The starting design was a 113-residue nanobody set against a class I SAM-dependent methyltransferase from Bradyrhizobium diazoefficiens.

Target sequence: MTCAGKRKRERSWRIEYRAPADARATGLPAGSIDCAVSVETLEHIPKSDIAAIFKELRRIMRPDGLVLMQIDYGDHFKGFDPSISSFNFLTYSEGDWAPFQSRFQYVNRLRHSEYLQLFREAGFELLSDQPDRRPPEQDILRRLAPCFRGFSEEDLFTLGSLIVGRPADLPGSN

Starting design: DVQLVESGGGLVQPGGSLRLSCAASESTLRLYAMAWYRQGPGEQRELVAVITREEELVYADSVKGRFTISRDNAKNMVYLLMSNLRPEDTAVYYCNRLFKEPWGQGTQVTVSS

Backbone model:
């Protein structure tokens, strides 16, 4: 590839989010990174911590920075029992779900729309997302736990996504 | 579903170059961000390079300046041009739509003096 053909922005990621690191308080200077990548990590993090991570990311990222997040929204127990739906865990109340978390690695059940909301609230805008939309499953809908009844069918049956975003322009900051 | 076939691997000496190719079975490859991954012996698969739908190019620090991801939407192909290869680049290389099953067979790259 020649330099003449590259009007594309070339970047390397400076932070790859991995579960044990405390990404809520990085110690990095404001505006010091130009790219952040997260691959199948955020689903292992509680919602409030994700919000704090996005706020810290917003602080440390350059205004022209890029965020790339690949997130798995599926039931991880399907890896042990292929006969269940990838959405099976949406049928458990929070009370019934909690025991599964005490013996295994933590997995949240956040839906795609919830990640997008947290991301925007932290001051990012989407360049694109690539949601893996799946057909609605009537057995899952019939058995849907009450805590999921406020989500659209499209959102419920999204199995994962790639989210690409950047810092949003603040009002009056252009 | 999209089938992805990796090729272009081989045995090369340190400092050498290879171009990996990824052929897709469908003409809609341009609609996706595409990535190259690699897996060394006994290691977990790691992300190496991404080309987004917006044509942003993103690399692991270990390969930036040496590897170039590109795609040819007309030919439905994704490429990884690897230069200044090092022994630690030895791995099976896979292309994918960012961690989406199924994975292809991959193509072996071996950098050895």
């Amino acid at each position: 590839m020649t330099c003449a053909g590259k009007r594309k922005r070339e970047r390397s990621w400076r932070i790859e989010y991995r579960a044990p690191a405390d990404a809520r308080a990085t110690g990095l200077p404001a505006g010091s990174i130009d790219c952040a990548v997260s691959v199948e990590t955020l689903e292992h993090i509680p919602k409030s911590d994700i919000a704090a991570i996005f706020k810290e990311l917003r602080r440390i990222m350059r205004p022209d920075g890029l965020v790339l997040m690949q997130i798995d929204y599926g039931d991880h127990f399907k890896g042990f029992d292929p006969s269940i739906s990838s959405f099976n865990f949406l049928t458990y109340s929070e009370g019934d779900w909690a025991p599964f978390q005490s013996r295994f690695q933590y997995v949240n059940r956040l839906r795609h729309s919830e990640y997008l909301q947290l991301f925007r609230e932290a001051g990012f805008e989407l360049l694109s997302d690539q949601p893996d939309r799946r057909p609605p499953e009537q057995d899952i809908l019939r058995r849907l736990a009450p805590c999921f009844r406020g989500f659209s069918e499209e959102d419920l049956f999204t199995l994962g996504s790639l989210i690409v975003g950047r810092p949003a322009d603040l009002p009056g900051s252009n | 579903d999209v089938q992805l076939v990796e090729s272009g691997g081989g045995l090369v000496q340190p400092g050498g170059s290879l171009r990996l190719s990824c052929a897709a079975s469908e003409s809609t490859l341009r609609l996706y961000a595409m990535a190259w991954y690699r897996q060394g012996p006994g290691e977990q698969r790691e992300l190496v390079a991404v080309i987004t739908r917006e044509e942003e190019l993103v690399y692991a620090d270990s390969v930036k300046g040496r590897f170039t991801i590109s795609r040819d939407n007309a030919k439905n192909m994704v490429y990884l041009l690897m230069s200044n290869l090092r022994p630690e680049d030895t791995a099976v290389y896979y292309c994918n739509r960012l961690f989406k099953e199924p994975w292809g067979q991959g193509t072996q790259v071996t950098v050895s003096s």

All structures and outcomes were computed from models of the interface, and none was measured. Numbering is sequential along each chain and follows no antibody scheme.

The binder's CDR2 lay alongside the target's N-terminal strand, with Leu57 and Tyr59 pairing with the backbone of target Arg9, Arg11 and Trp13. In CDR1, Ala33 made a backbone hydrogen bond to target Gln130, while CDR3 reached target Gln70, Asp132 and Leu162. Each mutant was compared with its parent, the best design up to that point.

## Mutant 1

Thr28Ser, Leu31Phe, Glu56Asp and Leu57Ile came together. The first two positions had little or no target contact. Glu56 formed a salt bridge with target Arg11 and touched Arg9 and Leu66, while Leu57 lay against target Lys8 and Glu10. The prediction was that binding was sharply down. No reliable pose emerged. A shorter acid and a β-branched neighbour may have disturbed the fit along the strand, but neither was isolated.

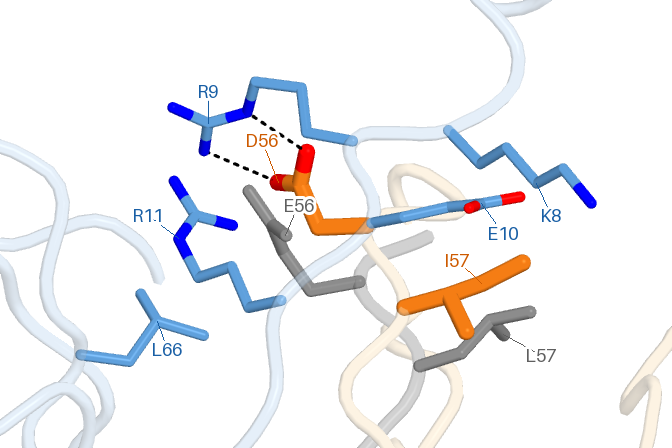
Leu57Ile and Glu56Asp, with old side chains gray and new ones orange, beside target Lys8 to Arg11 and Leu66 in blue. Here and below, any dashes link polar atoms that lie close in one sampled model; the discussion ignores those that don't recur across predictions.

## Mutant 2

Arg53Ile replaced a CDR2 residue resting on target Gln130. Predicted binding after the substitution was reduced. The complex could not be modelled with confidence; a branched hydrocarbon may suit this polar edge less well than flexible arginine.

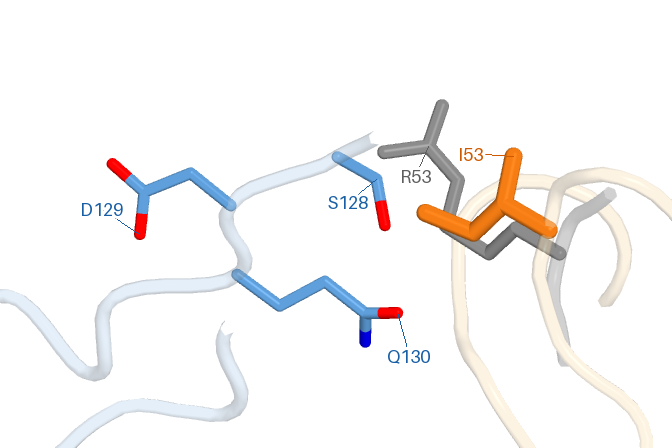
Arg53Ile beside target Ser128, Asp129 and Gln130.

## Mutant 3

Glu54Asn changed a CDR2 residue that touched target Leu127 and hydrogen-bonded to Ser128. Modelled affinity was severely compromised. The pose became uncertain, perhaps because the shorter amide could not maintain a bond on which this parent relied.

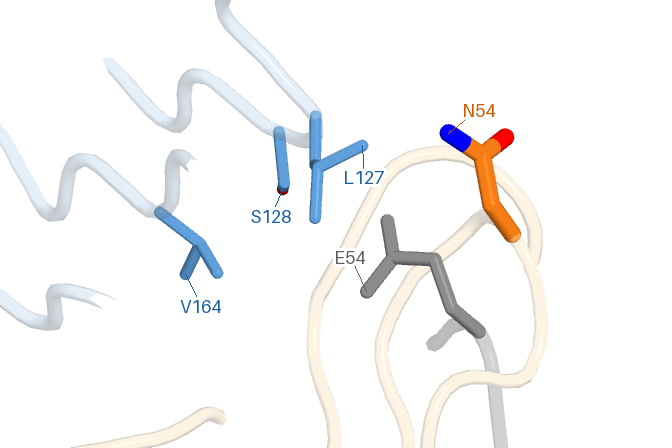
Glu54Asn beside target Leu127, Ser128 and Val164.

## Mutant 4

Glu54Asp, Glu55Gly, Glu56Asp and Leu57Ile altered a CDR2 stretch that bonded to target Ser128 and formed salt bridges with Lys8 and Arg11. The computed result was a large loss of binding relative to the parent, with no dependable pose. Shortening two acids and removing a third plausibly weakened several polar contacts at once.

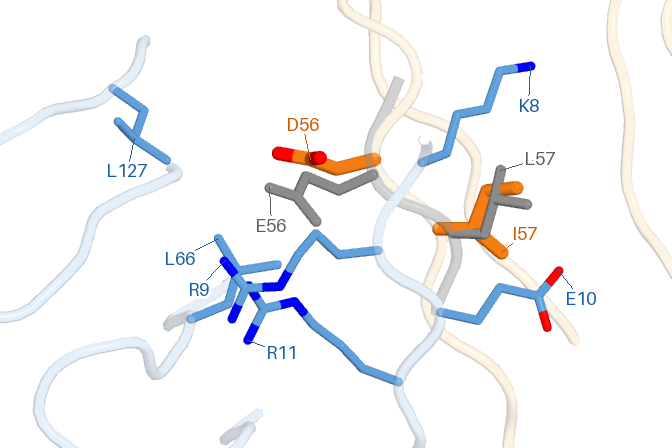
Glu56Asp and Leu57Ile, laid onto the parent's pose, beside target Lys8 to Arg11 and Leu66.

## Mutant 5

Thr52Ala trimmed a CDR2 residue that only grazed target Leu68. With the parent as baseline, it greatly lowered predicted affinity. The binder could not be placed reliably. So faint a contact did not explain the loss, although threonine's branched shape may have supported the loop.

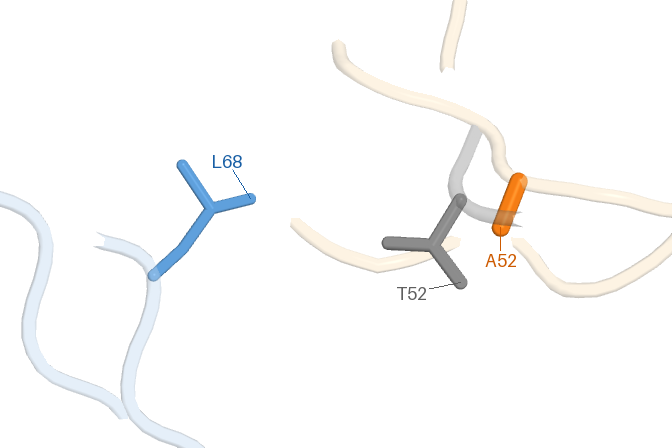
Thr52Ala beside target Leu68.

## Mutant 6

Lys100Ala removed a CDR3 charge that paired with target Asp132 but sat near the like-charged Arg134. The mutant was predicted to engage the target less strongly than the parent. Its pose was unresolved, and the salt bridge had probably outweighed the repulsion.

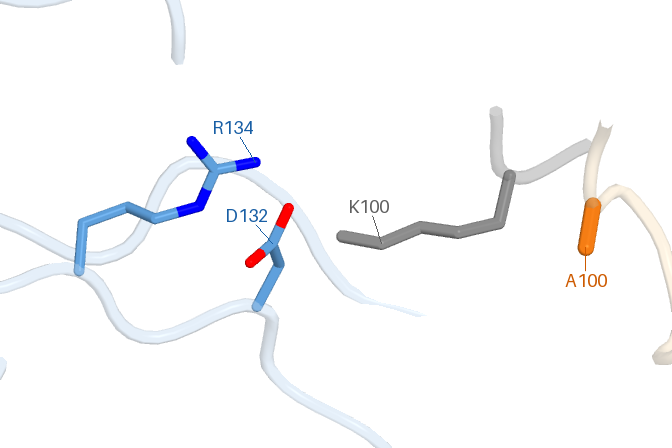
Lys100Ala beside target Asp132 and Arg134.

## Mutant 7

Tyr32Phe, Ala33Asp, Thr52Ser and Arg53Asn changed three residues around target Gln130 and the threonine near target Leu68. The modelled call was that binding was far down. No credible pose was found. Burying a charge at position 33 may have been costly, but the four effects could not be separated.

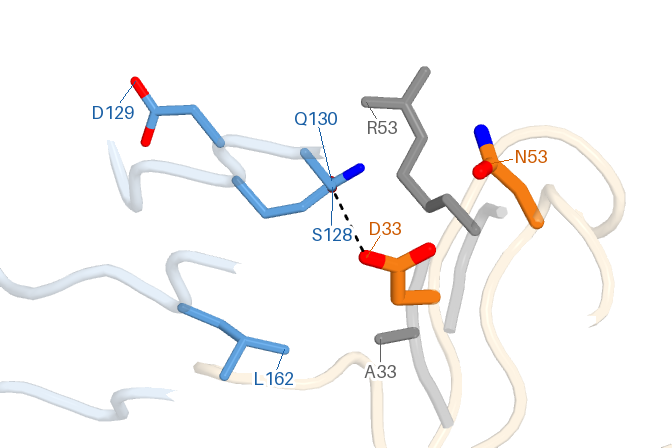
Ala33Asp and Arg53Asn beside target Ser128 to Gln130 and Leu162.

## Mutant 8

Leu98Gly deleted a CDR3 side chain that rested on target Leu162. Predicted binding afterwards was improved, and this mutant became the parent.

Gly98 only brushed target Gln70, Ser161 and Leu162, but the surrounding interface shifted. Binder Arg97 and Glu101 gained backbone hydrogen bonds to target Gln130 and Arg134, respectively, and framework Leu47 reached target Val39. Binder Arg53, Glu54 and Glu56 lost their respective contacts with target Gln130, Ser128 and Leu66. Glycine's small size and flexibility probably let the CDR3 backbone settle against the target.

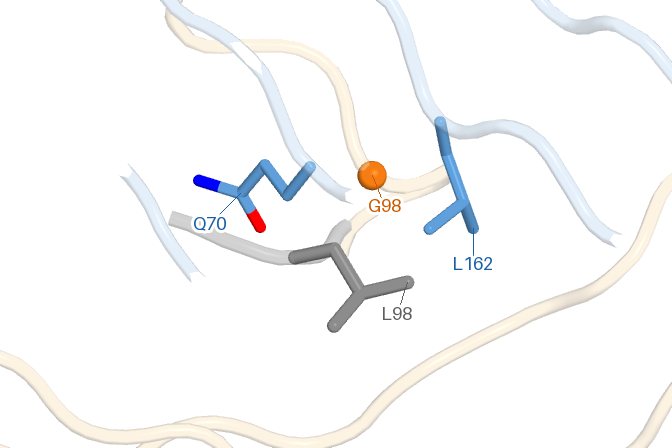
Leu98Gly beside target Gln70 and Leu162.

## Mutant 9

Phe99Arg replaced a CDR3 ring that now lay on target Gln130, Pro131 and Asp132. Computed affinity was improved, and the substitution was kept. Arg99 formed a salt bridge with Asp132, while binder Lys100 gained a backbone hydrogen bond to that residue and contact with target Leu159. These gains apparently outweighed placing another positive charge near target Arg134.

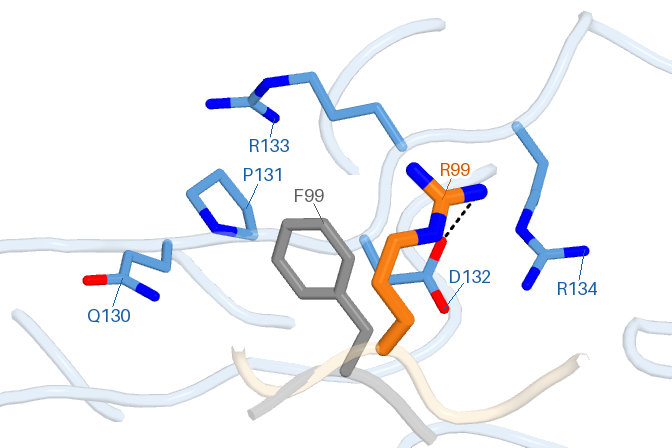
Phe99Arg beside target Gln130 to Arg134.

## Mutant 10

Tyr32Pro changed a CDR1 residue lying against target Gln130. The predicted result was a loss of binding relative to the parent. Proline kept that contact and binder Thr52 gained one with target Val164, so the contacts did not explain the loss. Proline may have strained the backbone next to Ala33.

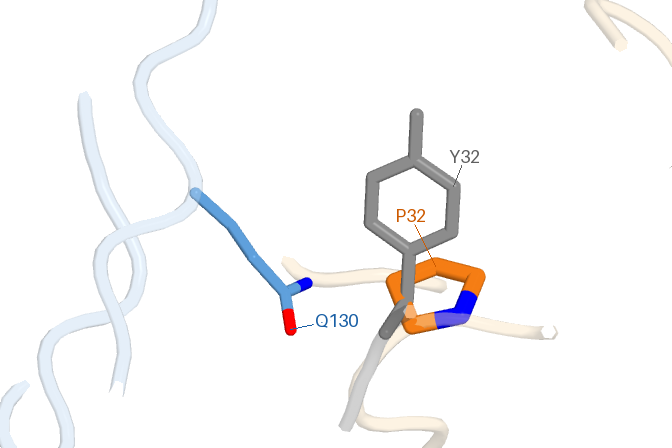
Tyr32Pro beside target Gln130.

## Mutant 11

Ala33Gly removed the methyl group from a residue bonded through its backbone to target Gln130. Against the parent, it lowered expected affinity steeply. The bond survived, but binder Val58 lost contact with target Arg11 and Leu68. The methyl may have steadied CDR1 and, indirectly, the seating of CDR2.

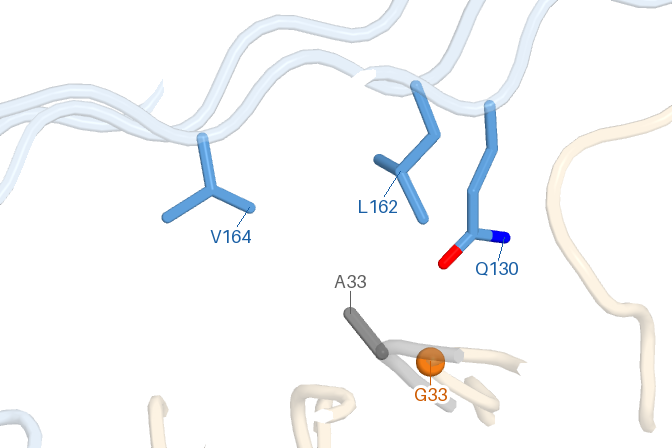
Ala33Gly beside target Gln130, Leu162 and Val164.

## Mutant 12

Glu54Asp shortened an acid that by now only skimmed target Leu127. In the model, the mutant engaged the target about as strongly as the parent, which was retained. Asp54 lightly touched target Lys6 and Arg7, and binder Val58 lost contact with target Leu68. With its bond to target Ser128 already gone, position 54 probably mattered less than before.

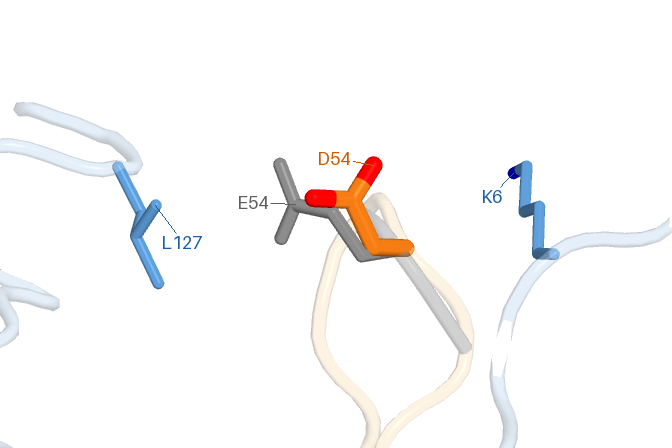
Glu54Asp beside target Lys6 and Leu127.

## Mutant 13

Tyr32Arg, Ala33Leu, Val58Trp and Arg99Lys were combined. Tyr32 and Ala33 contacted target Gln130, Val58 sat among target Arg11, Trp13, Cys35 and Leu68, and Arg99 paired with target Asp132. The prediction put binding far down, with no trustworthy pose. Tryptophan may have overfilled the space around position 58, though any of the four could have contributed.

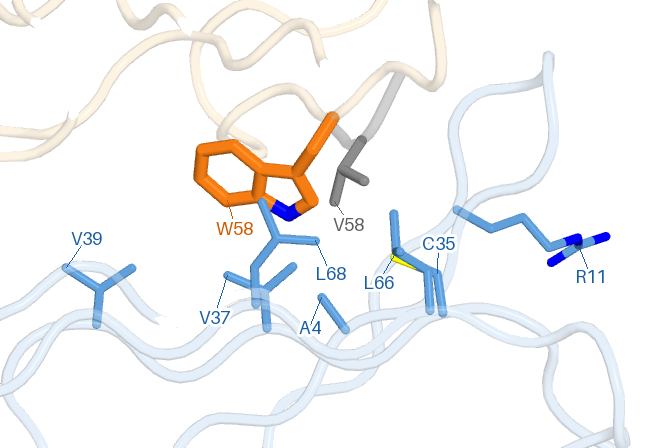
Val58Trp beside target Arg11, Cys35, Val37, Leu66 and Leu68.

## Mutant 14

Ala33Leu, Arg97Leu, Arg99Tyr and Glu101Asp changed residues bonded to target Gln130, Asp132 and Arg134. Computed binding after these substitutions was greatly reduced. Both backbone bonds to Gln130 persisted, Leu33 reached target Leu162, and Asp101 paired with target Arg134. However, Tyr99 left Asp132 for target Glu40 and Gln70, and binder Lys100 lost a salt bridge with target Asp72. Losing those two charge pairs may have outweighed the new contacts.

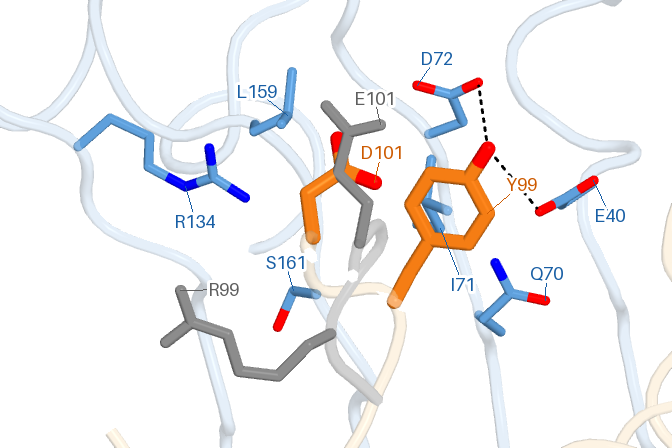
Arg99Tyr and Glu101Asp beside target Glu40, Gln70, Asp72 and Arg134.

## Mutant 15

Leu31Lys, Thr52Val, Glu55Tyr and Val58Ile were combined. Leu31 had no stable contact, Thr52 grazed target Leu66 and Val164, Glu55 paired with target Lys8, and Val58 occupied the patch by target Trp13. Predicted affinity was improved, and all four were carried forward.

Val52 packed against target Leu127 and Val164, and Ile58 against Trp13, Cys35 and Leu68. Tyr55 exchanged the salt bridge for contact with target Lys6 and a backbone bond to Arg9. Binder Glu56 regained target Leu66, while Lys31 stayed free. Swapping threonine's hydroxyl for a methyl plausibly suited the hydrophobic sheet, but no substitution could be credited alone.

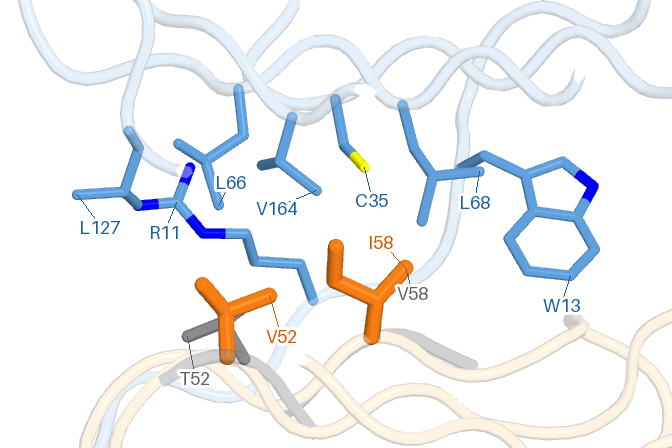
Val58Ile and Thr52Val beside target Trp13, Cys35, Leu68, Leu127 and Val164.

## Mutant 16

Glu54Gln, Tyr55Phe, Leu57Phe and Arg97Tyr came together. Glu54 brushed target Lys8, Tyr55 and Leu57 paired with the target's N-terminal strand, and Arg97 bonded to target Gln130. The computed result for binding was approximate parity with the parent, which was retained. Positions 54, 55 and 57 made no lasting contact, Tyr97 kept the backbone bond, and Ile58 gained target Leu66. The contacts did not explain why losing that strand pairing cost so little.

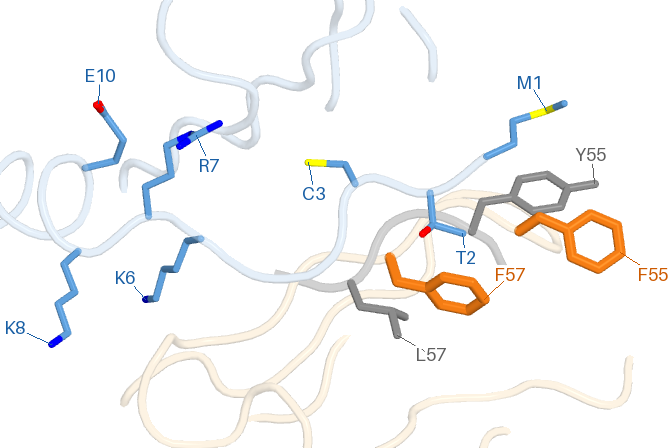
Leu57Phe and Tyr55Phe beside target Lys6, Arg7, Lys8 and Glu10.

## The resulting design

Mutant 15 was the best overall and was predicted to bind far better than the start, with a confidently modelled interface. It carried Leu31Lys, Thr52Val, Glu55Tyr, Val58Ile, Leu98Gly and Phe99Arg.

Final design: DVQLVESGGGLVQPGGSLRLSCAASESTLRKYAMAWYRQGPGEQRELVAVIVREYELIYADSVKGRFTISRDNAKNMVYLLMSNLRPEDTAVYYCNRGRKEPWGQGTQVTVSS

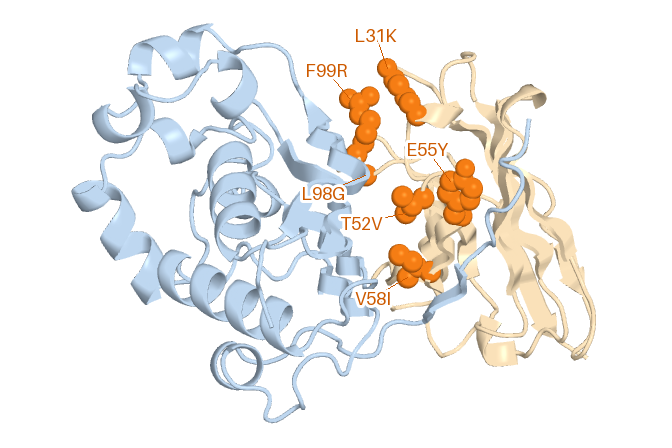
The final complex, with the target pale blue, the binder pale orange and side chains that differ from the start as orange spheres.

The predictions favored a binder that held three regions. In CDR3, they favored glycine at 98, followed by Arg99 and Lys100 to pair with target Asp132 and Asp72. In CDR1, they favored Tyr32 and a small alanine at 33 against target Gln130. In CDR2, the preferred design placed medium-sized aliphatic residues at 50, 52 and 58 on the hydrophobic sheet, paired its backbone with target Arg9 and Arg11, and kept Glu56 opposite Arg11.

Position 54 tolerated conservative change once its hydrogen bond was gone, and position 97 kept its backbone bond with different side chains. The predictions disfavored proline at 32, glycine at 33, isoleucine at 53 and alanine at 52 or 100. On the weaker evidence of combined substitutions, they also disfavored bulk or charge at 33, a shorter acid at 56 and tryptophan at 58.